Q: What is the target, and where does the binder sit on it?

A: It is a bacterial protein of the C_GCAxxG_C_C family, or possibly one domain of it. The site consists mostly of loops, with a few residues from helices.

Q: The target sequence is: MESRVEQAIERHKRGFNCAQAVACTYCDLAGVSEDVMFRMMEGFGAGMGAMECTCGAVSGAVAVAGMKNSNGRDLANSKGKTYQLSRKITNEFREKNGSTVCKDLKGVETKQVLRSCDGCIADAAELVEKILFTQE

The starting design, a helical minibinder of 80 residues, is: SLSERLRGRVDAMLNAGFNAQERVGIILMLVERLQRDADAGSRRTRRQVRALRALAARIARSDSPAERARFLREAKRAVA

Predicted complex (target, then binder):
Amino acid sequence: MESRVEQAIERHKRGFNCAQAVACTYCDLAGVSEDVMFRMMEGFGAGMGAMECTCGAVSGAVAVAGMKNSNGRDLANSKGKTYQLSRKITNEFREKNGSTVCKDLKGVETKQVLRSCDGCIADAAELVEKILFTQE
Amino acid sequence: SLSERLRGRVDAMLNAGFNAQERVGIILMLVERLQRDADAGSRRTRRQVRALRALAARIARSDSPAERARFLREAKRAVA
Repeated sequence: MESRVEQAIERHKRGFNCAQAVACTYCDLAGVSEDVMFRMMEGFGAGMGAMECTCGAVSGAVAVAGMKNSNGRDLANSKGKTYQLSRKITNEFREKNGSTVCKDLKGVETKQVLRSCDGCIADAAELVEKILFTQE
Repeated sequence: SLSERLRGRVDAMLNAGFNAQERVGIILMLVERLQRDADAGSRRTRRQVRALRALAARIARSDSPAERARFLREAKRAVA
């Protein structure tokens, strides 16, 4: 597929947070309207509001993995594969950037930015494409 | 201390590439933490809260590149 990484960065420039930017860029492939995804992901920004939890870009990528892979509530048997996709995304992001935690990535305590917001969005979007959509 | 922890988040806003709407959200989180602090009733804390709320309102009305660096310096000063 043609890469949408720049589309995710453009969404961030338009006022989407990192989770919204990543997840909304692939919402059509995930079977979710953009407005539903936008609203659902809003609370994941800034590491769930205070920079202390998971990077929003990673949360957005994991949300796309769930929407793509889950068999839904009436066939609740897909967690094994869904967790495997989530682990691939989070482990590869951590390997590249040193952490998946917002405050670590932004240097809140260390004063060393490991990855900018646009960098995190680009990295997470690349992982969505590579892990979820390229090898089907 | 609270001031040191808040300054780290202000520095992150300056250095990490958050957009205007994200900065408004982070500033309002800083306000909430100041209002829950043991010194919330102090004159210093009340001034900090007022400065940060005014700053968030200005950022929400304008996202010009020329104003962004100024707004971030004001946020840093407000939590100093």

What kind of evidence is there?

A: All structures and binding outcomes here are predictions from a modeled interface, not measurements.

Q: Round 1 makes the binder mutations Glu22Asp/Ile26Met. What happens?

A: Predicted affinity is far lower than for the starting design. In the binder's second helix, Glu22 hydrogen-bonds to target His12 and the backbone of Cys18, while the shorter Asp only grazes His12 and Asn17. Met26 keeps the contact with target Ala46 and adds Met51, but binder Arg33 loses its salt bridge to target Glu52. Reduced reach at position 22 is a plausible cause, though the mutations are not separated.

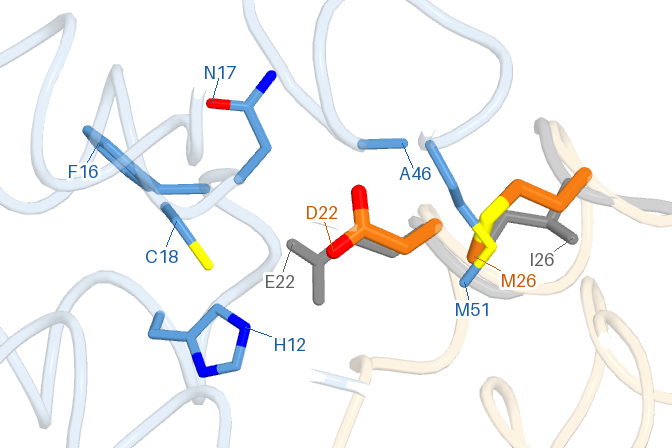
Glu22Asp/Ile26Met near target His12, Asn17, Cys18, Ala46 and Met51, with old side chains gray, new ones orange and target residues blue. Dashes in these pictures mark polar contacts in a single prediction; some don't hold up in repeat predictions, and the text doesn't count them.

Q: What about Arg7Gln/Gln21Arg/Ala78Val in round 2?

A: This variant outperforms the start in silico, and all three mutations carry forward. Arg21, in the second helix, rests against target Gly15, which Gln only brushes. Positions 7 and 78, in the first and fourth helices, have no lasting target contact before or after. The added packing may help, but it cannot take sole credit.

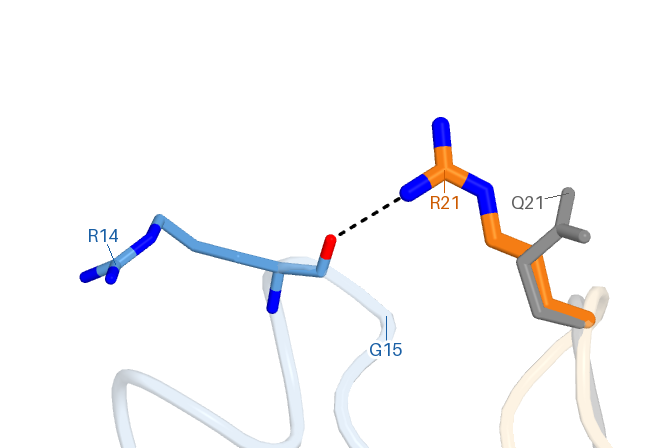
Gln21Arg beside target Arg14 and Gly15.

Q: How does Arg23Gln/Met29Val fare in round 3?

A: The predicted effect is positive, making this the best design so far. Both positions are in the second helix. Residue 23 stays off the target, and Val29 lies against target Ala50 just as Met does, so these contacts do not explain the gain.

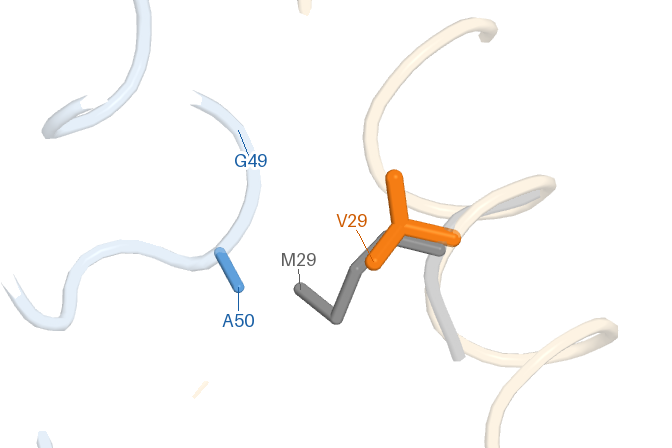
Met29Val next to target Gly49 and Ala50.

Q: Round 4 adds Arg9Tyr/Asn15Tyr/Glu22Asp to that design. With what result?

A: It underperforms by a wide margin in silico and is dropped. In the first helix, Tyr9 retains arginine's hydrogen bond to the target's Ala50 backbone and its packing against Met51 and Val108, but the salt bridge to Glu52 becomes a hydrogen bond. Residue 15 skims target Val113 either way. Asp22 again loses the bond to target His12, a suspect shared with round 1.

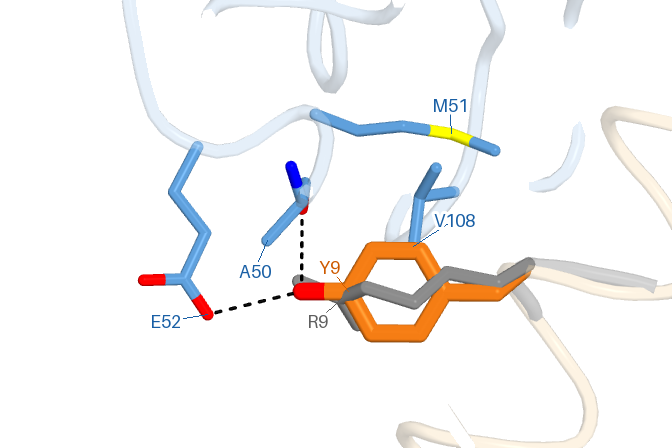
Arg9Tyr among target Ala50, Met51, Glu52 and Val108.

Q: And Gln35Leu/Ala38Ser in round 5?

A: Predicted affinity is about the same, so the round 3 design stays. Position 35 in the second helix and position 38 in a loop make no stable target contact in either form.

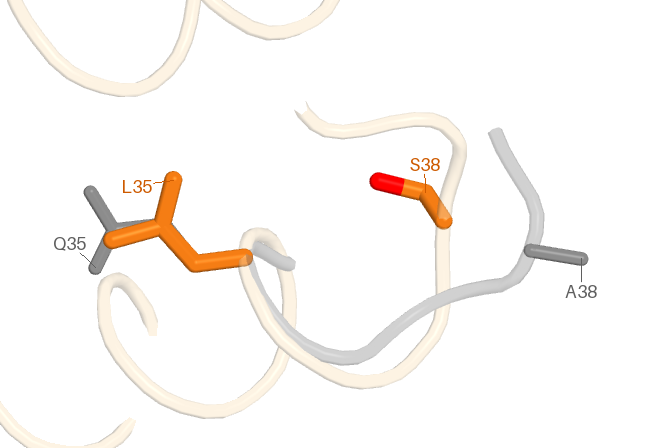
Gln35Leu/Ala38Ser, with no target residue close enough to draw.

Q: Round 6 tries Gln35Leu/Arg46Lys. What does that do?

A: The predicted effect is neutral, and neither mutation is kept. Lys46 preserves a positive charge in the third helix, and neither position engages the target before or after.

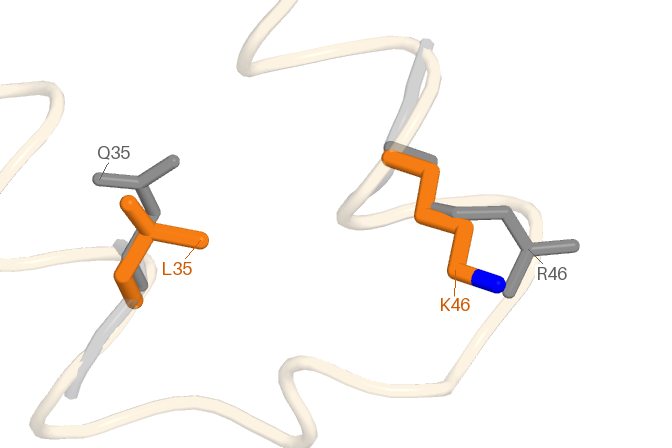
Gln35Leu/Arg46Lys, with no target residue near enough to show.

Q: What comes of Ala16Trp/Asn19Thr in round 7?

A: Predicted affinity is much lower than for the best design so far. The binder's loop residue Asn19 hydrogen-bonds to the target backbone at His12 and Phe16 and nestles against His12 and Gly15. Thr keeps only the His12 packing, probably because its short, branched side chain cannot stand in for the amide. Trp16 preserves alanine's contacts with target Lys106, Val113 and Cys117, while binder Asp11 loses its salt bridge to target Lys111. The missing backbone bonds are a likely cause, but the bulky Trp may contribute.

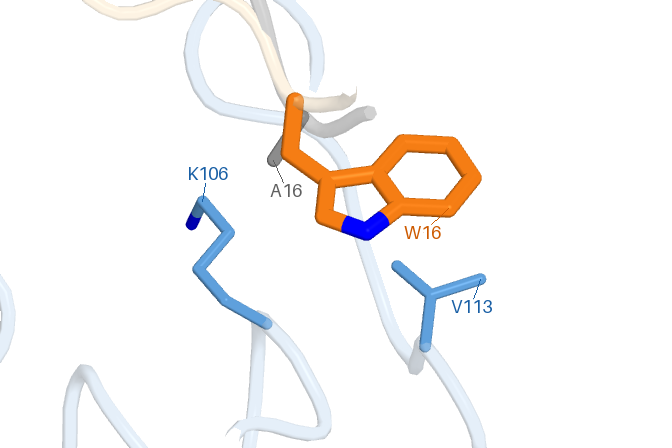
Ala16Trp against target Lys106 and Val113.

Q: Round 8 brings Asp11Glu/Gly17His/Glu22Thr. How does it compare?

A: It underperforms heavily in silico. In the best design so far, Asp11 pairs with target Lys111, the loop residue Gly17 lightly touches target His12 and Cys117, and Glu22 bonds to His12. The variant cannot be placed reliably on the target, so its contacts are unknown.

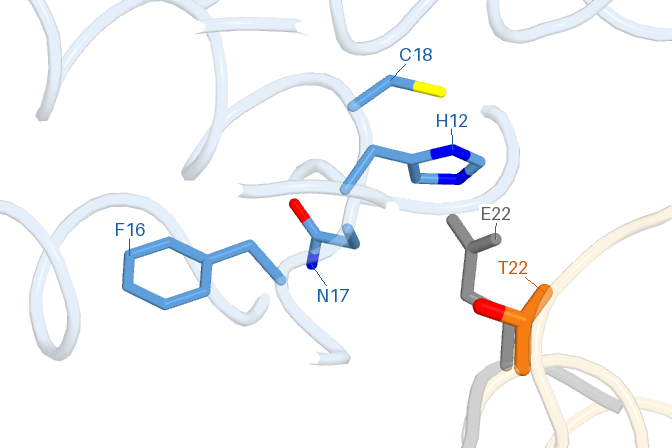
Glu22Thr, laid onto the earlier design's pose, near target His12, Phe16, Asn17 and Cys18.

Q: What about Gly17Leu/Glu22Ile in round 9?

A: The predicted effect is strongly negative, again without a trustworthy bound arrangement. An isoleucine side chain cannot make glutamate's hydrogen bond to target His12. Leucine might also crowd or strain the loop where glycine fits, so either mutation could be responsible.

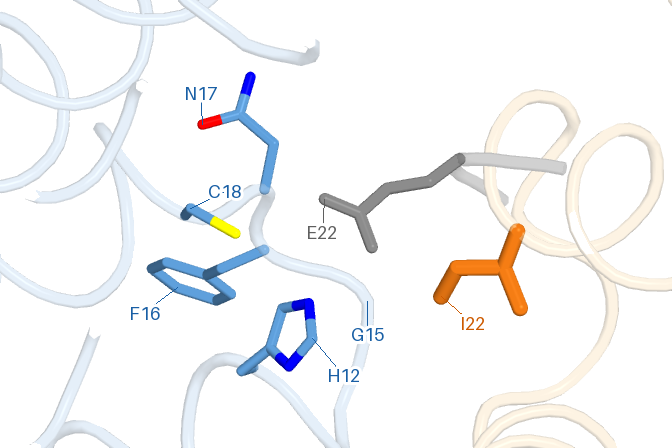
Glu22Ile with target His12, Gly15, Phe16, Asn17 and Cys18.

Q: Round 10 is Ala16Gly/Arg33Phe. What is the outcome?

A: It performs about equally in silico and is not adopted. Gly16, in the first helix, gives up packing against target Lys106 and Val113 but keeps the backbone-to-backbone hydrogen bond with Cys117, which needs no side chain. In the second helix, Phe33 trades the salt bridge to target Glu52 for contact with Ala50. The lost contacts may be minor, or the new one may offset them.

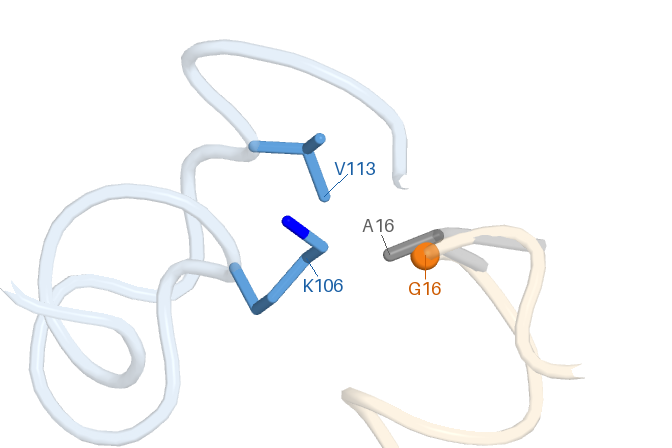
Ala16Gly beside target Lys106 and Val113.

Q: How does Asp11Gly/Arg21Glu/Ile26Leu do in round 11?

A: Predicted affinity hardly moves, and the best design so far stands. Gly11 loses the salt bridge to target Lys111, Glu21 only brushes Gly15, and Leu26 covers Ala46 and Met51 as Ile does. Elsewhere, binder Arg9 loses its bond to target Ala50 and its contact with Val108, and binder Arg33 parts from target Glu52. These interactions seem dispensable in this combination.

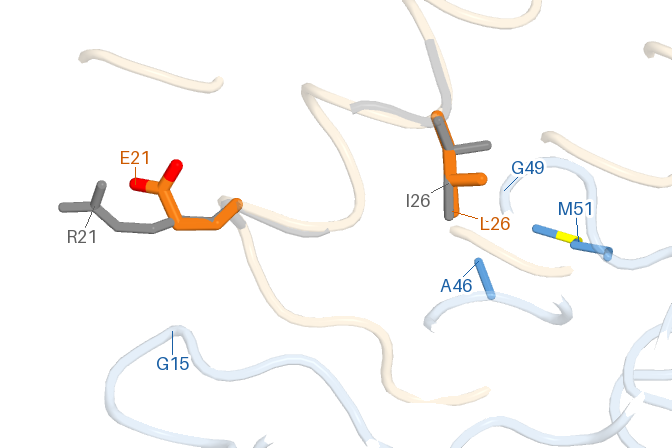
Ile26Leu and Arg21Glu near target Gly15, Ala46, Gly49 and Met51.

Q: And Ile26Leu/Arg33Glu in round 12?

A: There is essentially no predicted change, so nothing carries forward. Leu26 again meets target Ala46 and Met51, while Glu33, now the same charge as target Glu52, has no steady partner. Binder Arg9 also loses its Glu52 salt bridge and leans on target Ala50 instead of bonding to it. Pairing with Glu52 therefore looks optional.

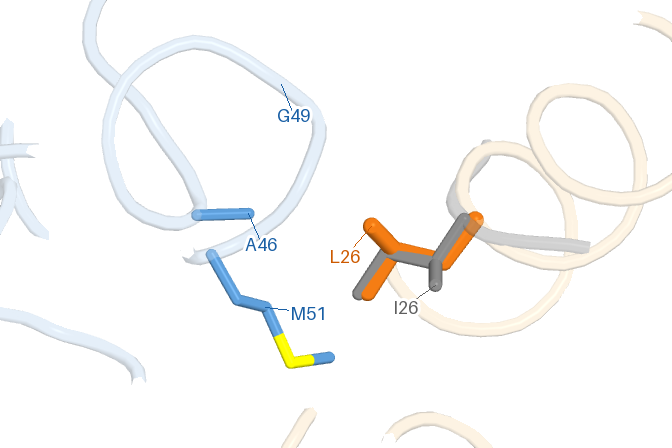
Ile26Leu against target Ala46, Gly49 and Met51.

Q: Round 13 introduces Asp11Asn/Ala12Met/Asn19His. What follows?

A: Predicted affinity falls sharply, and the modeled complex is too uncertain to read. Beforehand, Asp11 pairs with target Lys111, Ala12 in the first helix touches target Met51, and Asn19 bonds to the target backbone. A histidine ring may not match the amide's geometry, which would agree with round 7, but the larger Met12 could also interfere.

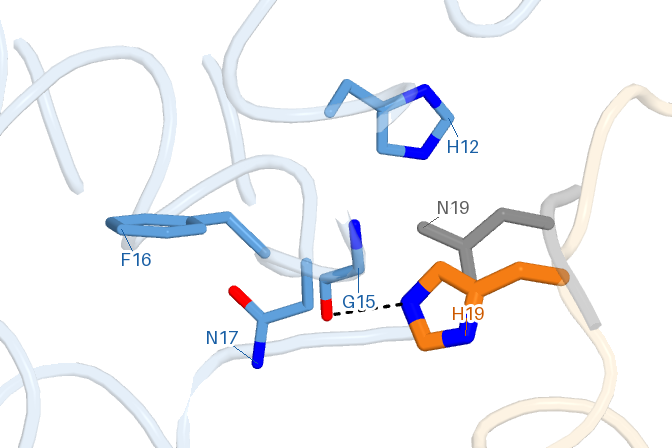
Asn19His beside target His12, Gly15, Phe16 and Asn17.

Q: What does Gly8Asn/Phe18His/Glu22Gln do in round 14?

A: It greatly underperforms the best design so far in silico, with no dependable placement on the target. Gly8 originally just skirts target Val108, whereas the loop residue Phe18 lies against target Met51, Lys106 and Cys117. The smaller, more polar His may suit that patch less well. Gln22 has glutamate's length without its charge, which might matter beside target His12, though neither idea is tested alone.

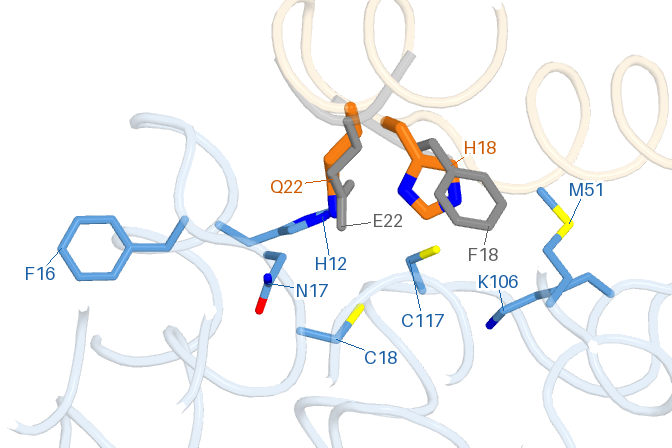
Glu22Gln and Phe18His, laid onto the earlier design's pose, near target His12, Asn17, Met51, Lys106 and Cys117.

Q: Round 15 makes Glu22Lys/Ile26Phe. How does it fare?

A: The predicted effect is large and negative. No reliable complex emerges, so the reasons are inferred. Lys reverses the charge of the residue that bonds to target His12, and Phe may be too bulky where Ile meets target Ala46 and Met51.

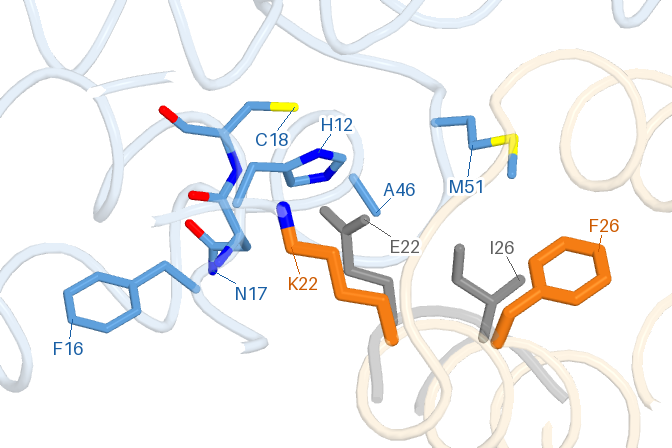
Glu22Lys/Ile26Phe, laid onto the earlier design's pose, near target His12, Asn17, Ala46 and Met51.

Q: What about Arg21Gln/Ile26Val in round 16?

A: It roughly ties the best design so far in silico and is not kept. Gln21 loosens the contact with target Gly15, and the smaller Val26 holds target Met51 but loses Ala46. Since this undoes a round 2 mutation with no evident cost, it cautions against crediting that gain to Arg21 alone.

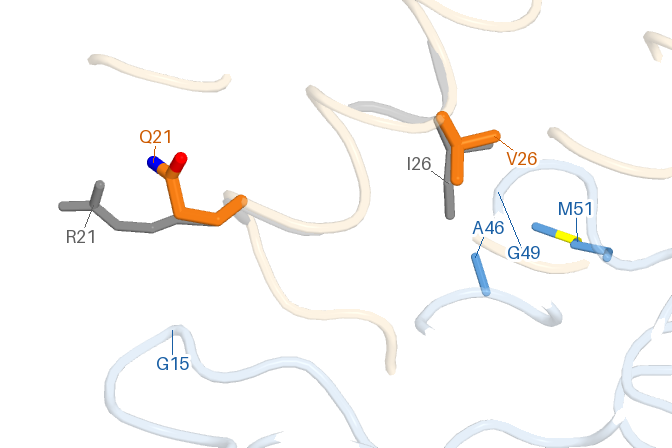
Ile26Val and Arg21Gln near target Gly15, Ala46, Gly49 and Met51.

Q: Which design is best overall?

A: The round 3 design, carrying Arg7Gln/Gln21Arg/Arg23Gln/Met29Val/Ala78Val. Its predicted affinity is far higher than the start's and its interface is confidently modeled, although no single mutation can be credited.

Its sequence is: SLSERLQGRVDAMLNAGFNAREQVGIILVLVERLQRDADAGSRRTRRQVRALRALAARIARSDSPAERARFLREAKRVVA

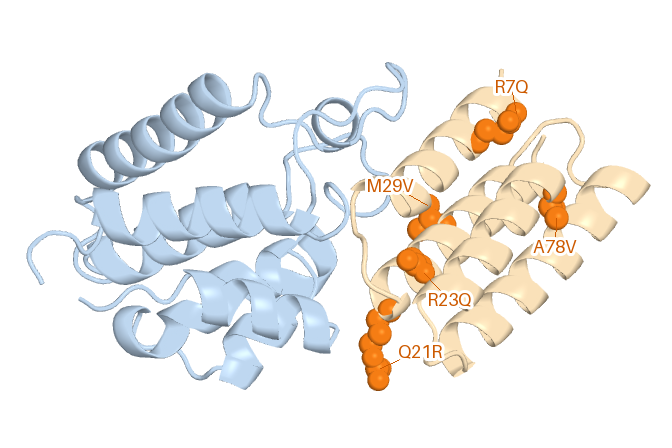
The whole final complex, with the target pale blue, the binder pale orange and side chains that differ from the start as orange spheres.

Q: What does this target want from a binder?

A: The predictions favor well-placed polar side chains facing the target's His12 to Cys18 stretch: a long, acidic Glu22 for His12, and an Asn19 amide for the backbone of His12 and Phe16. Every variant replacing either has far lower predicted affinity, though always alongside other mutations. On thinner evidence, they favor keeping the binder's small Gly17 and aromatic Phe18, the latter against target Met51, Lys106 and Cys117.

Near target Ala46, Ala50 and Met51, modest hydrophobic side chains suit the models: Ile, Leu or Val at binder position 26, and Val at 29. The salt bridges from binder Arg9, Asp11 and Arg33 appear more negotiable, as does the packing of Ala16. The predictions argue most against shortening, neutralizing or reversing the charge of Glu22, and against giving up the backbone hydrogen bonds that Asn19 makes with the target.